The surface that the nanobody covered on its target, a bacterial integron cassette protein, was a patchwork of short helices, strands and loops, with hydrophobic and charged side chains lying close together. All structures and binding effects described here were computed, and none was measured.

Target sequence: MNSKKPGASISPVEVVQIFGDGLQIRTHQGEFFLSYDDFPWFLDAPVGALRNVEEPAPGHFHWPELDVDLTDEMLAHPERFPLKSRL

Starting nanobody sequence: QVQLVESGGGLVQPRGSLRLSCAASGFTISYAIVSWYRQAPGKEREMVSTIRIRRGTTNYSDSVKGRFTISRDNAKNTVYLHMNSLKPEDTAVYYCNAMKGRRSPWGQGTQVTVSS

The two are predicted to dock like this:
């Protein structure tokens, strides 16, 4: 039933800006800064691939060109998902 | 479904060589960070080597530098660990991991045993 398209008063997920140390995205929940320290798979990605983000289900985000998946919890609380090399 | 499968382990004599493979299915490794870890009985899992697949940048633990080489074959969606000059202390189960967000899979492991 849920579509990101019809009748929504909320903007689609988008990459607002890309910085040298991470990217800023906007979702239904607000704006989030995704540092390359917390999300290292983005560091090597082309700008076009970074900007190509989808929300295939509420709170689930997919970068199809990178084959990367994140959840809204991971965006908001990266400290809950430590990198395996730090365990 | 996202899967990594390690292979190439076995029994080898000291100073011998092995090549481990980590084959990915259900996803591309192209922008992942792939690492090899190992765990010997009674010890904690430790990092062996890592590669940033897109850039090809590699890193190694001090214990394996100069003996092990990590490489990738993007067309086969596979990462390798070339192990040379093997020592008994290299005996462990070797695991690969692909770090790519929510779905960051681990393989099942492959046993490497270096006879003393």
């Amino acid at each position: 039933m849920n579509s990101k398209k019809p009748g929504a008063s909320i903007s689609p997920v988008e990459v607002v800006q890309i910085f040298g140390d991470g990217l800023q995205i906007r979702t239904h929940q607000g704006e989030f800064f995704l540092s390359y320290d917390d999300f290292p798979w983005f560091l090597d990605a082309p700008v076009g691939a970074l900007r190509n983000v989808e929300e295939p289900a509420p709170g689930h985000f997919h970068w199809p060109e990178l084959d990367v998946d994140l959840t809204d919890e991971m965006l908001a609380h990266p400290e809950r998902f430590p990198l395996k090399s730090r365990l | 479904q996202v899967q990594l499968v390690e292979s190439g382990g076995g029994l080898v004599q000291p100073r011998g060589s092995l090549r481990l493979s980590c084959a990915a299915s259900g996803f591309t490794i192209s922008y992942a960070i792939v690492s090899w870890y190992r765990q010997a009985p009674g010890k904690e899992r430790e990092m062996v080597s890592t590669i940033r697949i897109r850039r090809g940048t590699t890193n190694y633990s001090d214990s394996v530098k100069g003996r092990f080489t990590i490489s990738r074959d993007n067309a086969k969606n596979t990462v390798y660990l070339h192990m040379n000059s093997l020592k008994p202390e290299d005996t462990a189960v070797y695991y690969c991991n692909a770090m790519k967000g929510r779905r960051s899979p681990w393989g099942q492991g492959t046993q490497v045993t270096v006879s003393s």

Residues are numbered sequentially along each chain, not by an antibody scheme. Each round altered the parent sequence, meaning the best design up to that point. The starting nanobody had no reliably modelled position on the target.

In round 1, the CDR2 change R52T was predicted to diminish binding. It replaced a long, positive side chain with a short, neutral one. Neither version could be placed with confidence, so no contact explained the result, and the starting design remained the parent sequence.

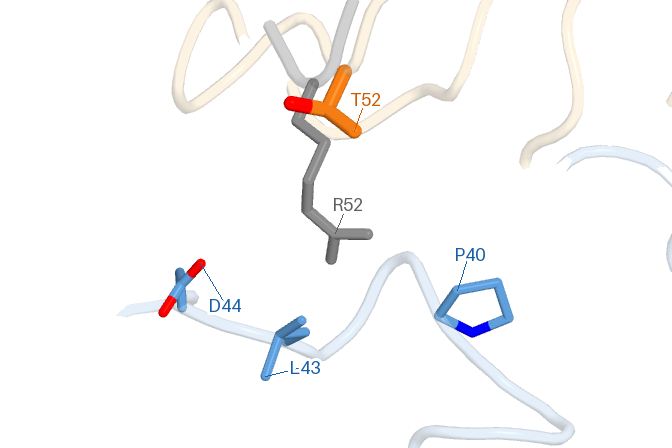
R52T near target Pro40, Leu43 and Asp44, with the old side chain gray, the new one orange and target residues blue. Throughout, dashed lines are the polar contacts of just the one model drawn; the discussion ignores those that don't recur across predictions.

Round 2 introduced F27M in CDR1, which was predicted to boost binding and was kept. With a flexible methionine in place of the aromatic ring, the nanobody took up a defined position. Met27 only grazed the target's Asp67, so the benefit may have come indirectly, through the shape of the loop.

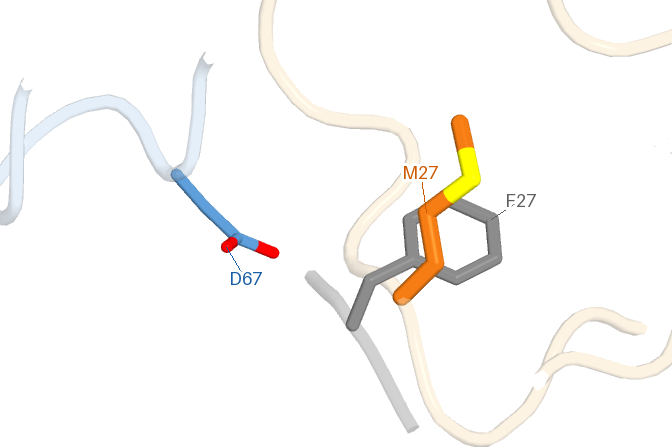
F27M beside target Asp67.

The round 3 variant, R103I in CDR3, was predicted to bind worse and was discarded. The binder's Arg103 had formed salt bridges with the target's Asp67 and Asp69, plus a hydrogen bond to the Asp67 backbone. An isoleucine side chain can do neither, and the complex became uncertain. This acidic strand appeared to need a positive partner.

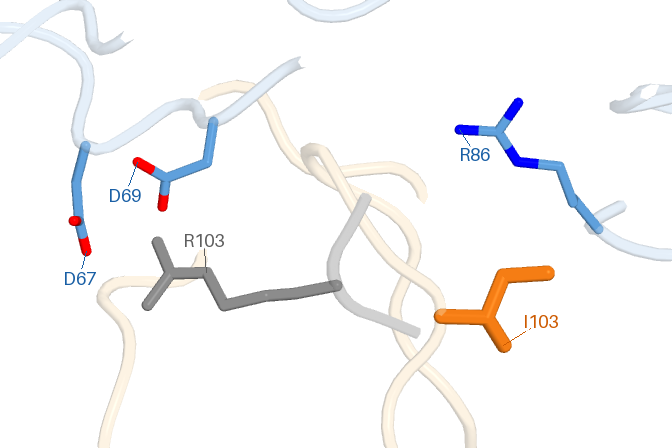
R103I laid onto the earlier design's pose, near target Asp67, Asp69 and Arg86.

Round 4 combined S30N in CDR1 with R52K in CDR2, and the pair was predicted to boost binding. Asn30 brushed the target's Leu66, as serine had, while Lys52 gave up arginine's faint contacts with target Pro40 and Leu43. Elsewhere, the binder's Met47 gained packing against target Leu87, but its Tyr37 lost a hydrogen bond to the Ser85 backbone, Lys100 lost a salt bridge to Asp67, and Arg103 lost its bond to the Asp67 backbone. These shifts did not readily explain the gain, and neither change could be credited alone. Both joined Met27 in the parent sequence.

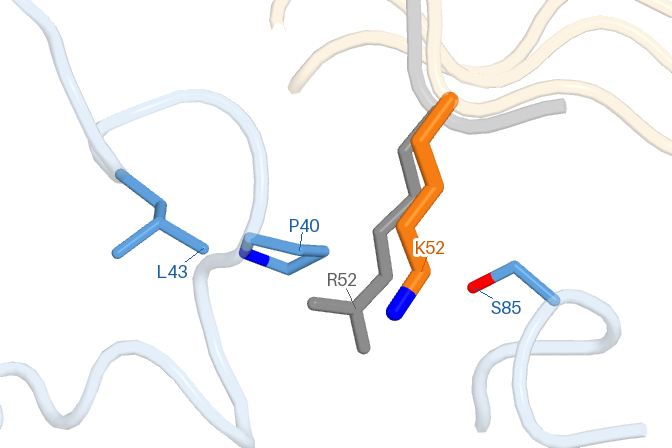
R52K near target Pro40, Leu43 and Ser85.

I33L, the CDR1 change of round 5, was predicted to diminish binding sharply. Ile33 had rested against the target's Pro40, whereas the leucine variant had no dependable placement and was dropped. The two side chains are isomers that branch at different carbons, which suggested that shape mattered here as well as hydrophobicity.

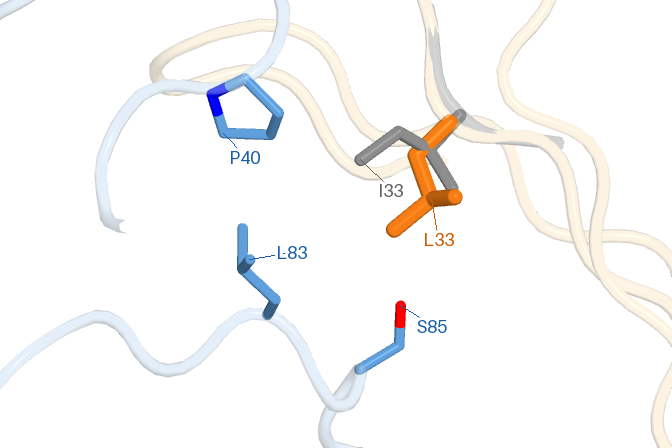
I33L near target Pro40, Leu83 and Ser85.

With N30A and R55K, the round 6 design was predicted to bind far worse. Asn30 had made only glancing contact with target Leu66, but Arg55 in CDR2 had lain against target Leu43 and formed a salt bridge with Asp44. Lysine keeps the charge but lacks the flat guanidinium group, a possible cost. The variant could not be positioned reliably, the two effects could not be separated, and neither change was kept.

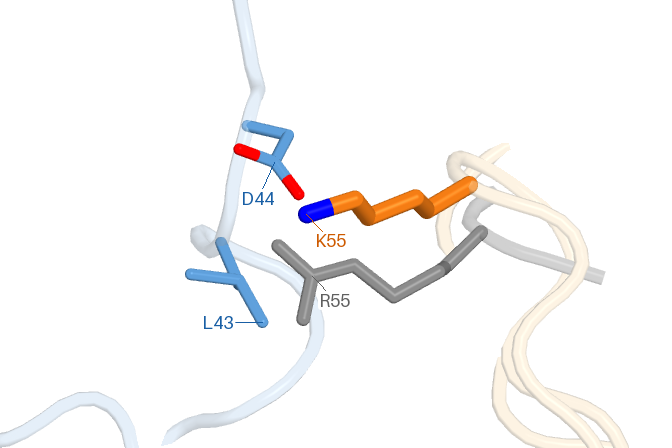
R55K beside target Leu43 and Asp44.

In round 7, N59H in CDR2 was predicted to leave binding about the same. Asn59 had packed against the target's terminal Leu87 and hydrogen-bonded to its backbone. Histidine made no consistent contact, although the binder's Tyr37 now lay against target Ser85. The Leu87 contact therefore seemed dispensable, and the parent sequence stayed as it was.

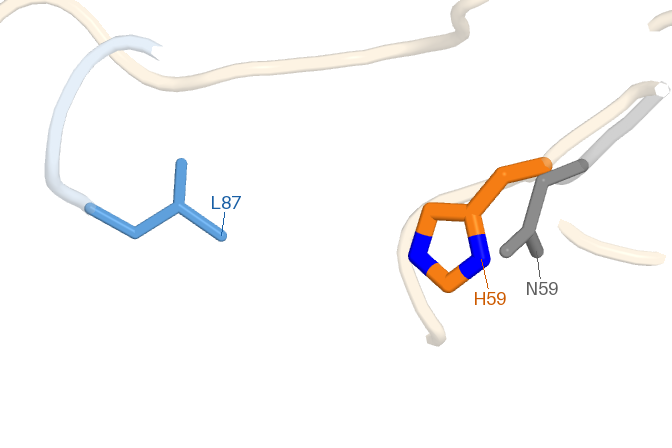
N59H beside target Leu87.

Round 8 paired I33Q with G101Q, and this variant was predicted to bind much worse. Ile33 had supplied a hydrophobic partner for target Pro40, while Gly101 in CDR3 had lightly touched target Trp41, Val68, Asp69, Leu70 and Met74. Glutamine added polarity at the first site and bulk at the second. Either could have accounted for the loss of a defined complex, and both were discarded.

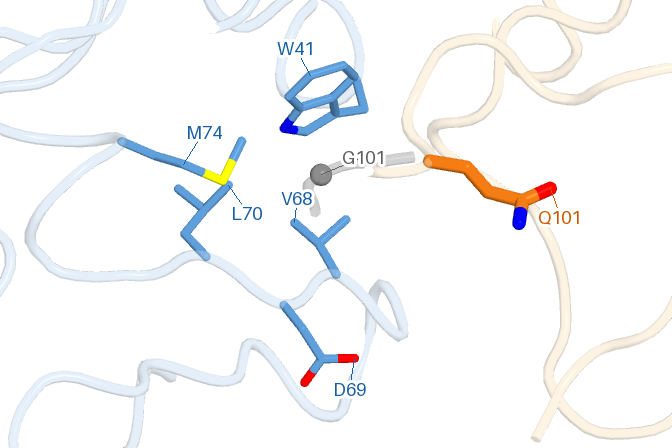
G101Q laid onto the earlier design's pose, among target Trp41, Val68, Asp69, Leu70 and Met74.

T50E and G101A, tested in round 9, were together predicted to diminish binding greatly. Thr50 in CDR2 had just reached the target's Ser85, and glutamate brought extra length and a charge there. Alanine added only a methyl group at position 101, but even that might crowd the target or restrict a backbone shape open to glycine. No trustworthy placement remained to distinguish these possibilities, and the pair was dropped.

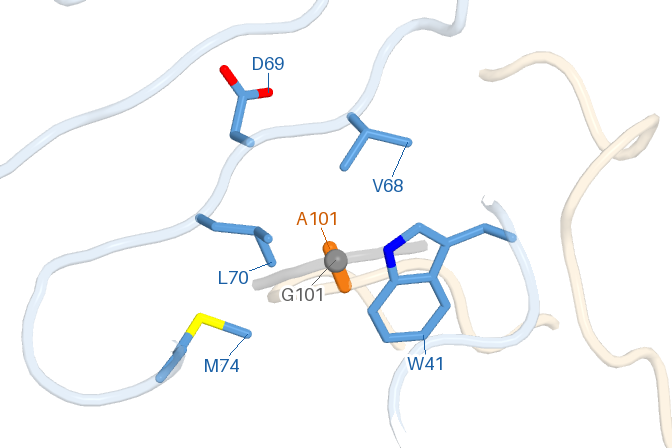
G101A among target Trp41, Val68, Asp69, Leu70 and Met74.

The round 10 design, carrying Y31K and M99F, was predicted to bind far worse and was set aside. Tyr31 in CDR1 had packed against target Ala45 and Leu66, and Met99 in CDR3 against target Trp41 and Leu83. Lysine removed a broad ring from a nonpolar patch, while phenylalanine put a rigid ring where a pliable chain had been. Either might have left the complex unresolved.

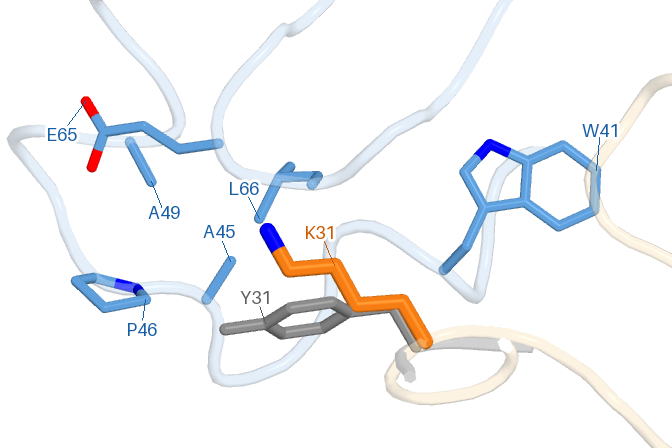
Y31K laid onto the earlier design's pose, near target Trp41, Ala45, Pro46 and Leu66.

For round 11, M27E with N59L was predicted to diminish binding steeply, and neither was retained. Glutamate put a negative charge where Met27 had skimmed the target's Asp67, inviting repulsion, and leucine removed the amide of Asn59, which had hydrogen-bonded to target Leu87. Since histidine had lost that bond harmlessly, Glu27 was the likelier cause, although the uncertain structure left this unproven.

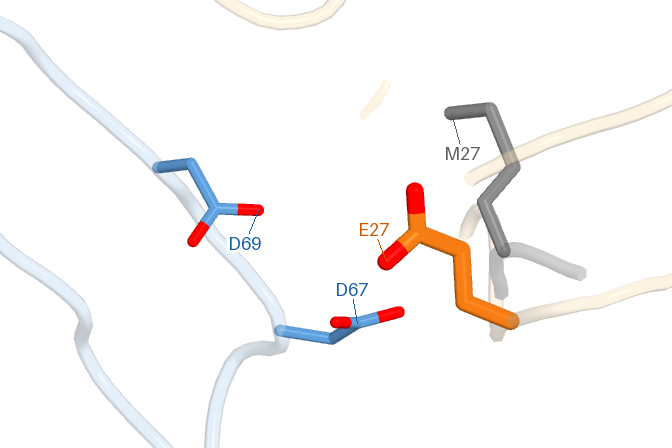
M27E laid onto the earlier design's pose, near target Asp67 and Asp69.

Round 12 made the single change M99E, which was predicted to boost binding greatly. Methionine had simply packed against target Trp41 and Leu83. Glu99 lay against Leu83 and Lys84 and formed hydrogen bonds to the backbone of Lys84 and Ser85 and to the Ser85 side chain, while its own backbone bonded to Trp41. The binder's Ser104 also gained a hydrogen bond to target Lys84, and framework Trp106 packed against that lysine, although Met47 lost contact with Leu87.

A carboxylate can accept several hydrogen bonds at once, so it probably anchored this stretch of the target in a way that methionine could not. Glu99 entered the parent sequence.

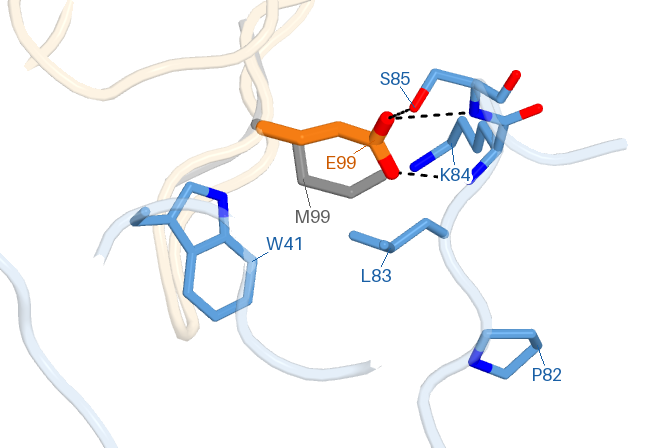
M99E near target Trp41, Leu83, Lys84 and Ser85.

R54K in CDR2, the change in round 13, was predicted to make little difference to binding and was not adopted. Arg54 had packed against the target's Asp44 and hydrogen-bonded to its backbone. Lysine kept only the packing, suggesting that this hydrogen bond contributed little.

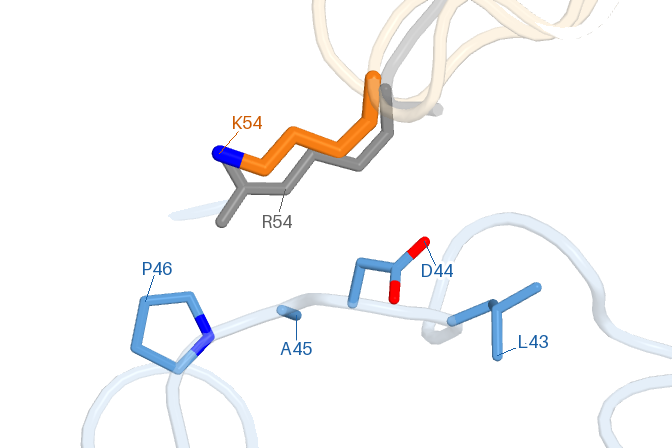
R54K near target Leu43, Asp44, Ala45 and Pro46.

In round 14, the variant with R55K and E99I was predicted to bind much worse. Lys55 preserved the salt bridge to target Asp44 but lost the packing on Leu43. Ile99 kept the backbone bond to target Trp41 and packed against Trp41, Leu83 and Lys84, yet the hydrogen bonds to Lys84 and Ser85 vanished, as did the one from binder Ser104. Losing this network was a plausible cause, in line with round 12, though Lys55 may have contributed. Both changes were rejected.

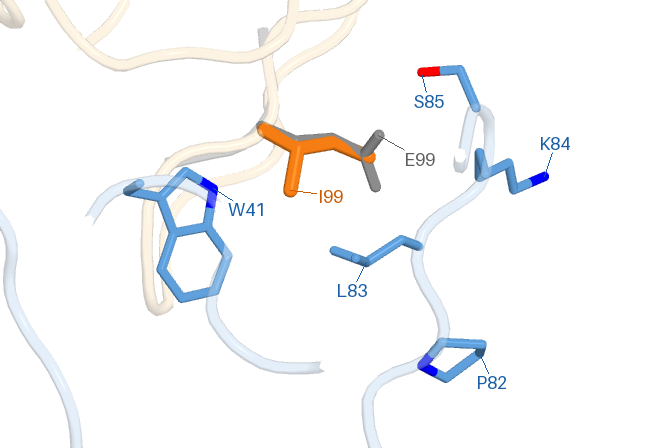
E99I near target Trp41, Leu83, Lys84 and Ser85.

Round 15 brought N97P and K100R into CDR3, a pair predicted to diminish binding severely. Asn97 had only grazed target Lys84, whereas Lys100 had packed against target Trp41, Asp67 and Val68 and hydrogen-bonded to the backbone of Leu66 and Asp67. Proline may have distorted the base of the loop, or arginine's wider tip may have fitted poorly. The variant had no clear placement and was not kept.

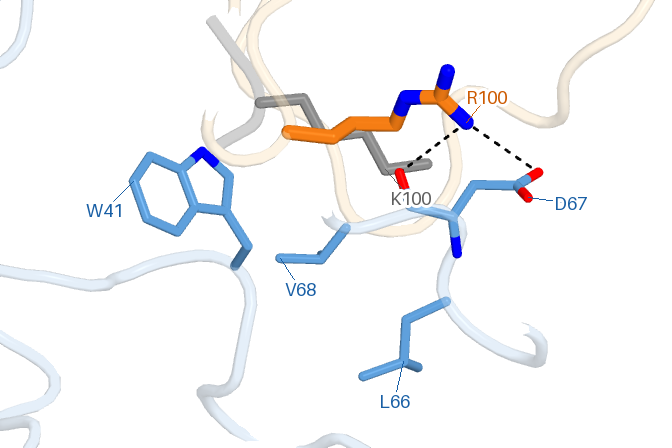
K100R near target Trp41, Leu66, Asp67 and Val68.

With Y31E and G101R, the round 16 design was predicted to bind far worse and was also discarded. Glutamate replaced a ring that had covered target Trp41, Ala45 and Leu66, and arginine put a long, charged chain where glycine had skirted Trp41, Val68, Asp69, Leu70 and Met74. Lost packing, crowding or both could explain why the complex was no longer well defined.

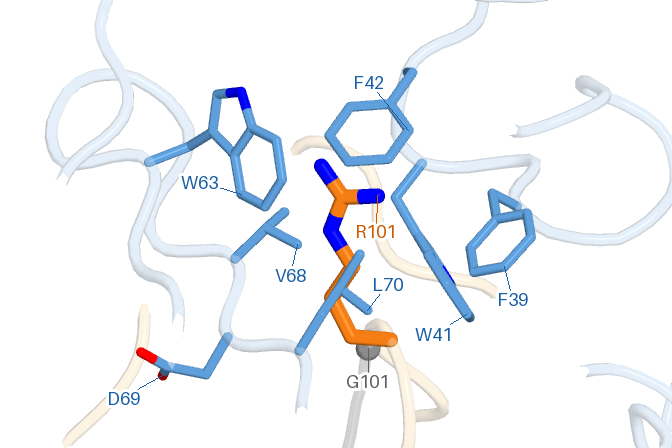
G101R laid onto the earlier design's pose, near target Trp41, Val68, Asp69 and Leu70.

The best design overall came from round 12 and carried F27M, S30N, R52K and M99E. It had a confidently modelled interface and was predicted to bind far better than the starting nanobody.

Final nanobody sequence: QVQLVESGGGLVQPRGSLRLSCAASGMTINYAIVSWYRQAPGKEREMVSTIKIRRGTTNYSDSVKGRFTISRDNAKNTVYLHMNSLKPEDTAVYYCNAEKGRRSPWGQGTQVTVSS

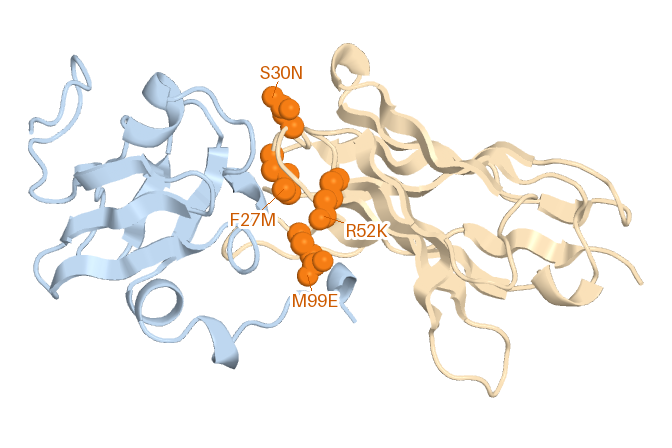
The whole final complex, with the target pale blue, the binder pale orange and side chains differing from the start as orange spheres.

For this target, the predictions favored an interface centered on CDR3. It called for glutamate at binder position 99 to hydrogen-bond with target Lys84 and Ser85, supported by Ser104 and Trp106. Along the target's acidic strand, binder Lys100 bonded to the backbone, Arg102 paired backbones with Asp69 and packed on Met74, and Arg103 supplied a positive charge for Asp67 and Asp69. On the flanks, the favored binder residues were aromatic Tyr31 against target Trp41, Ala45 and Leu66, branched Ile33 against Pro40, and Arg55 against Leu43 and Asp44. Methionine was preferred to phenylalanine at position 27, beside Thr28, whose backbone bonded to target Asp67. Position 54 tolerated lysine, and position 59 histidine.

The predictions argued against isoleucine at binder position 103 and even the modest swap to leucine at 33. On weaker evidence, from paired changes only, they also discouraged any side chain at 101, a charge at 31, an acid at 27, and lysine in place of Arg55.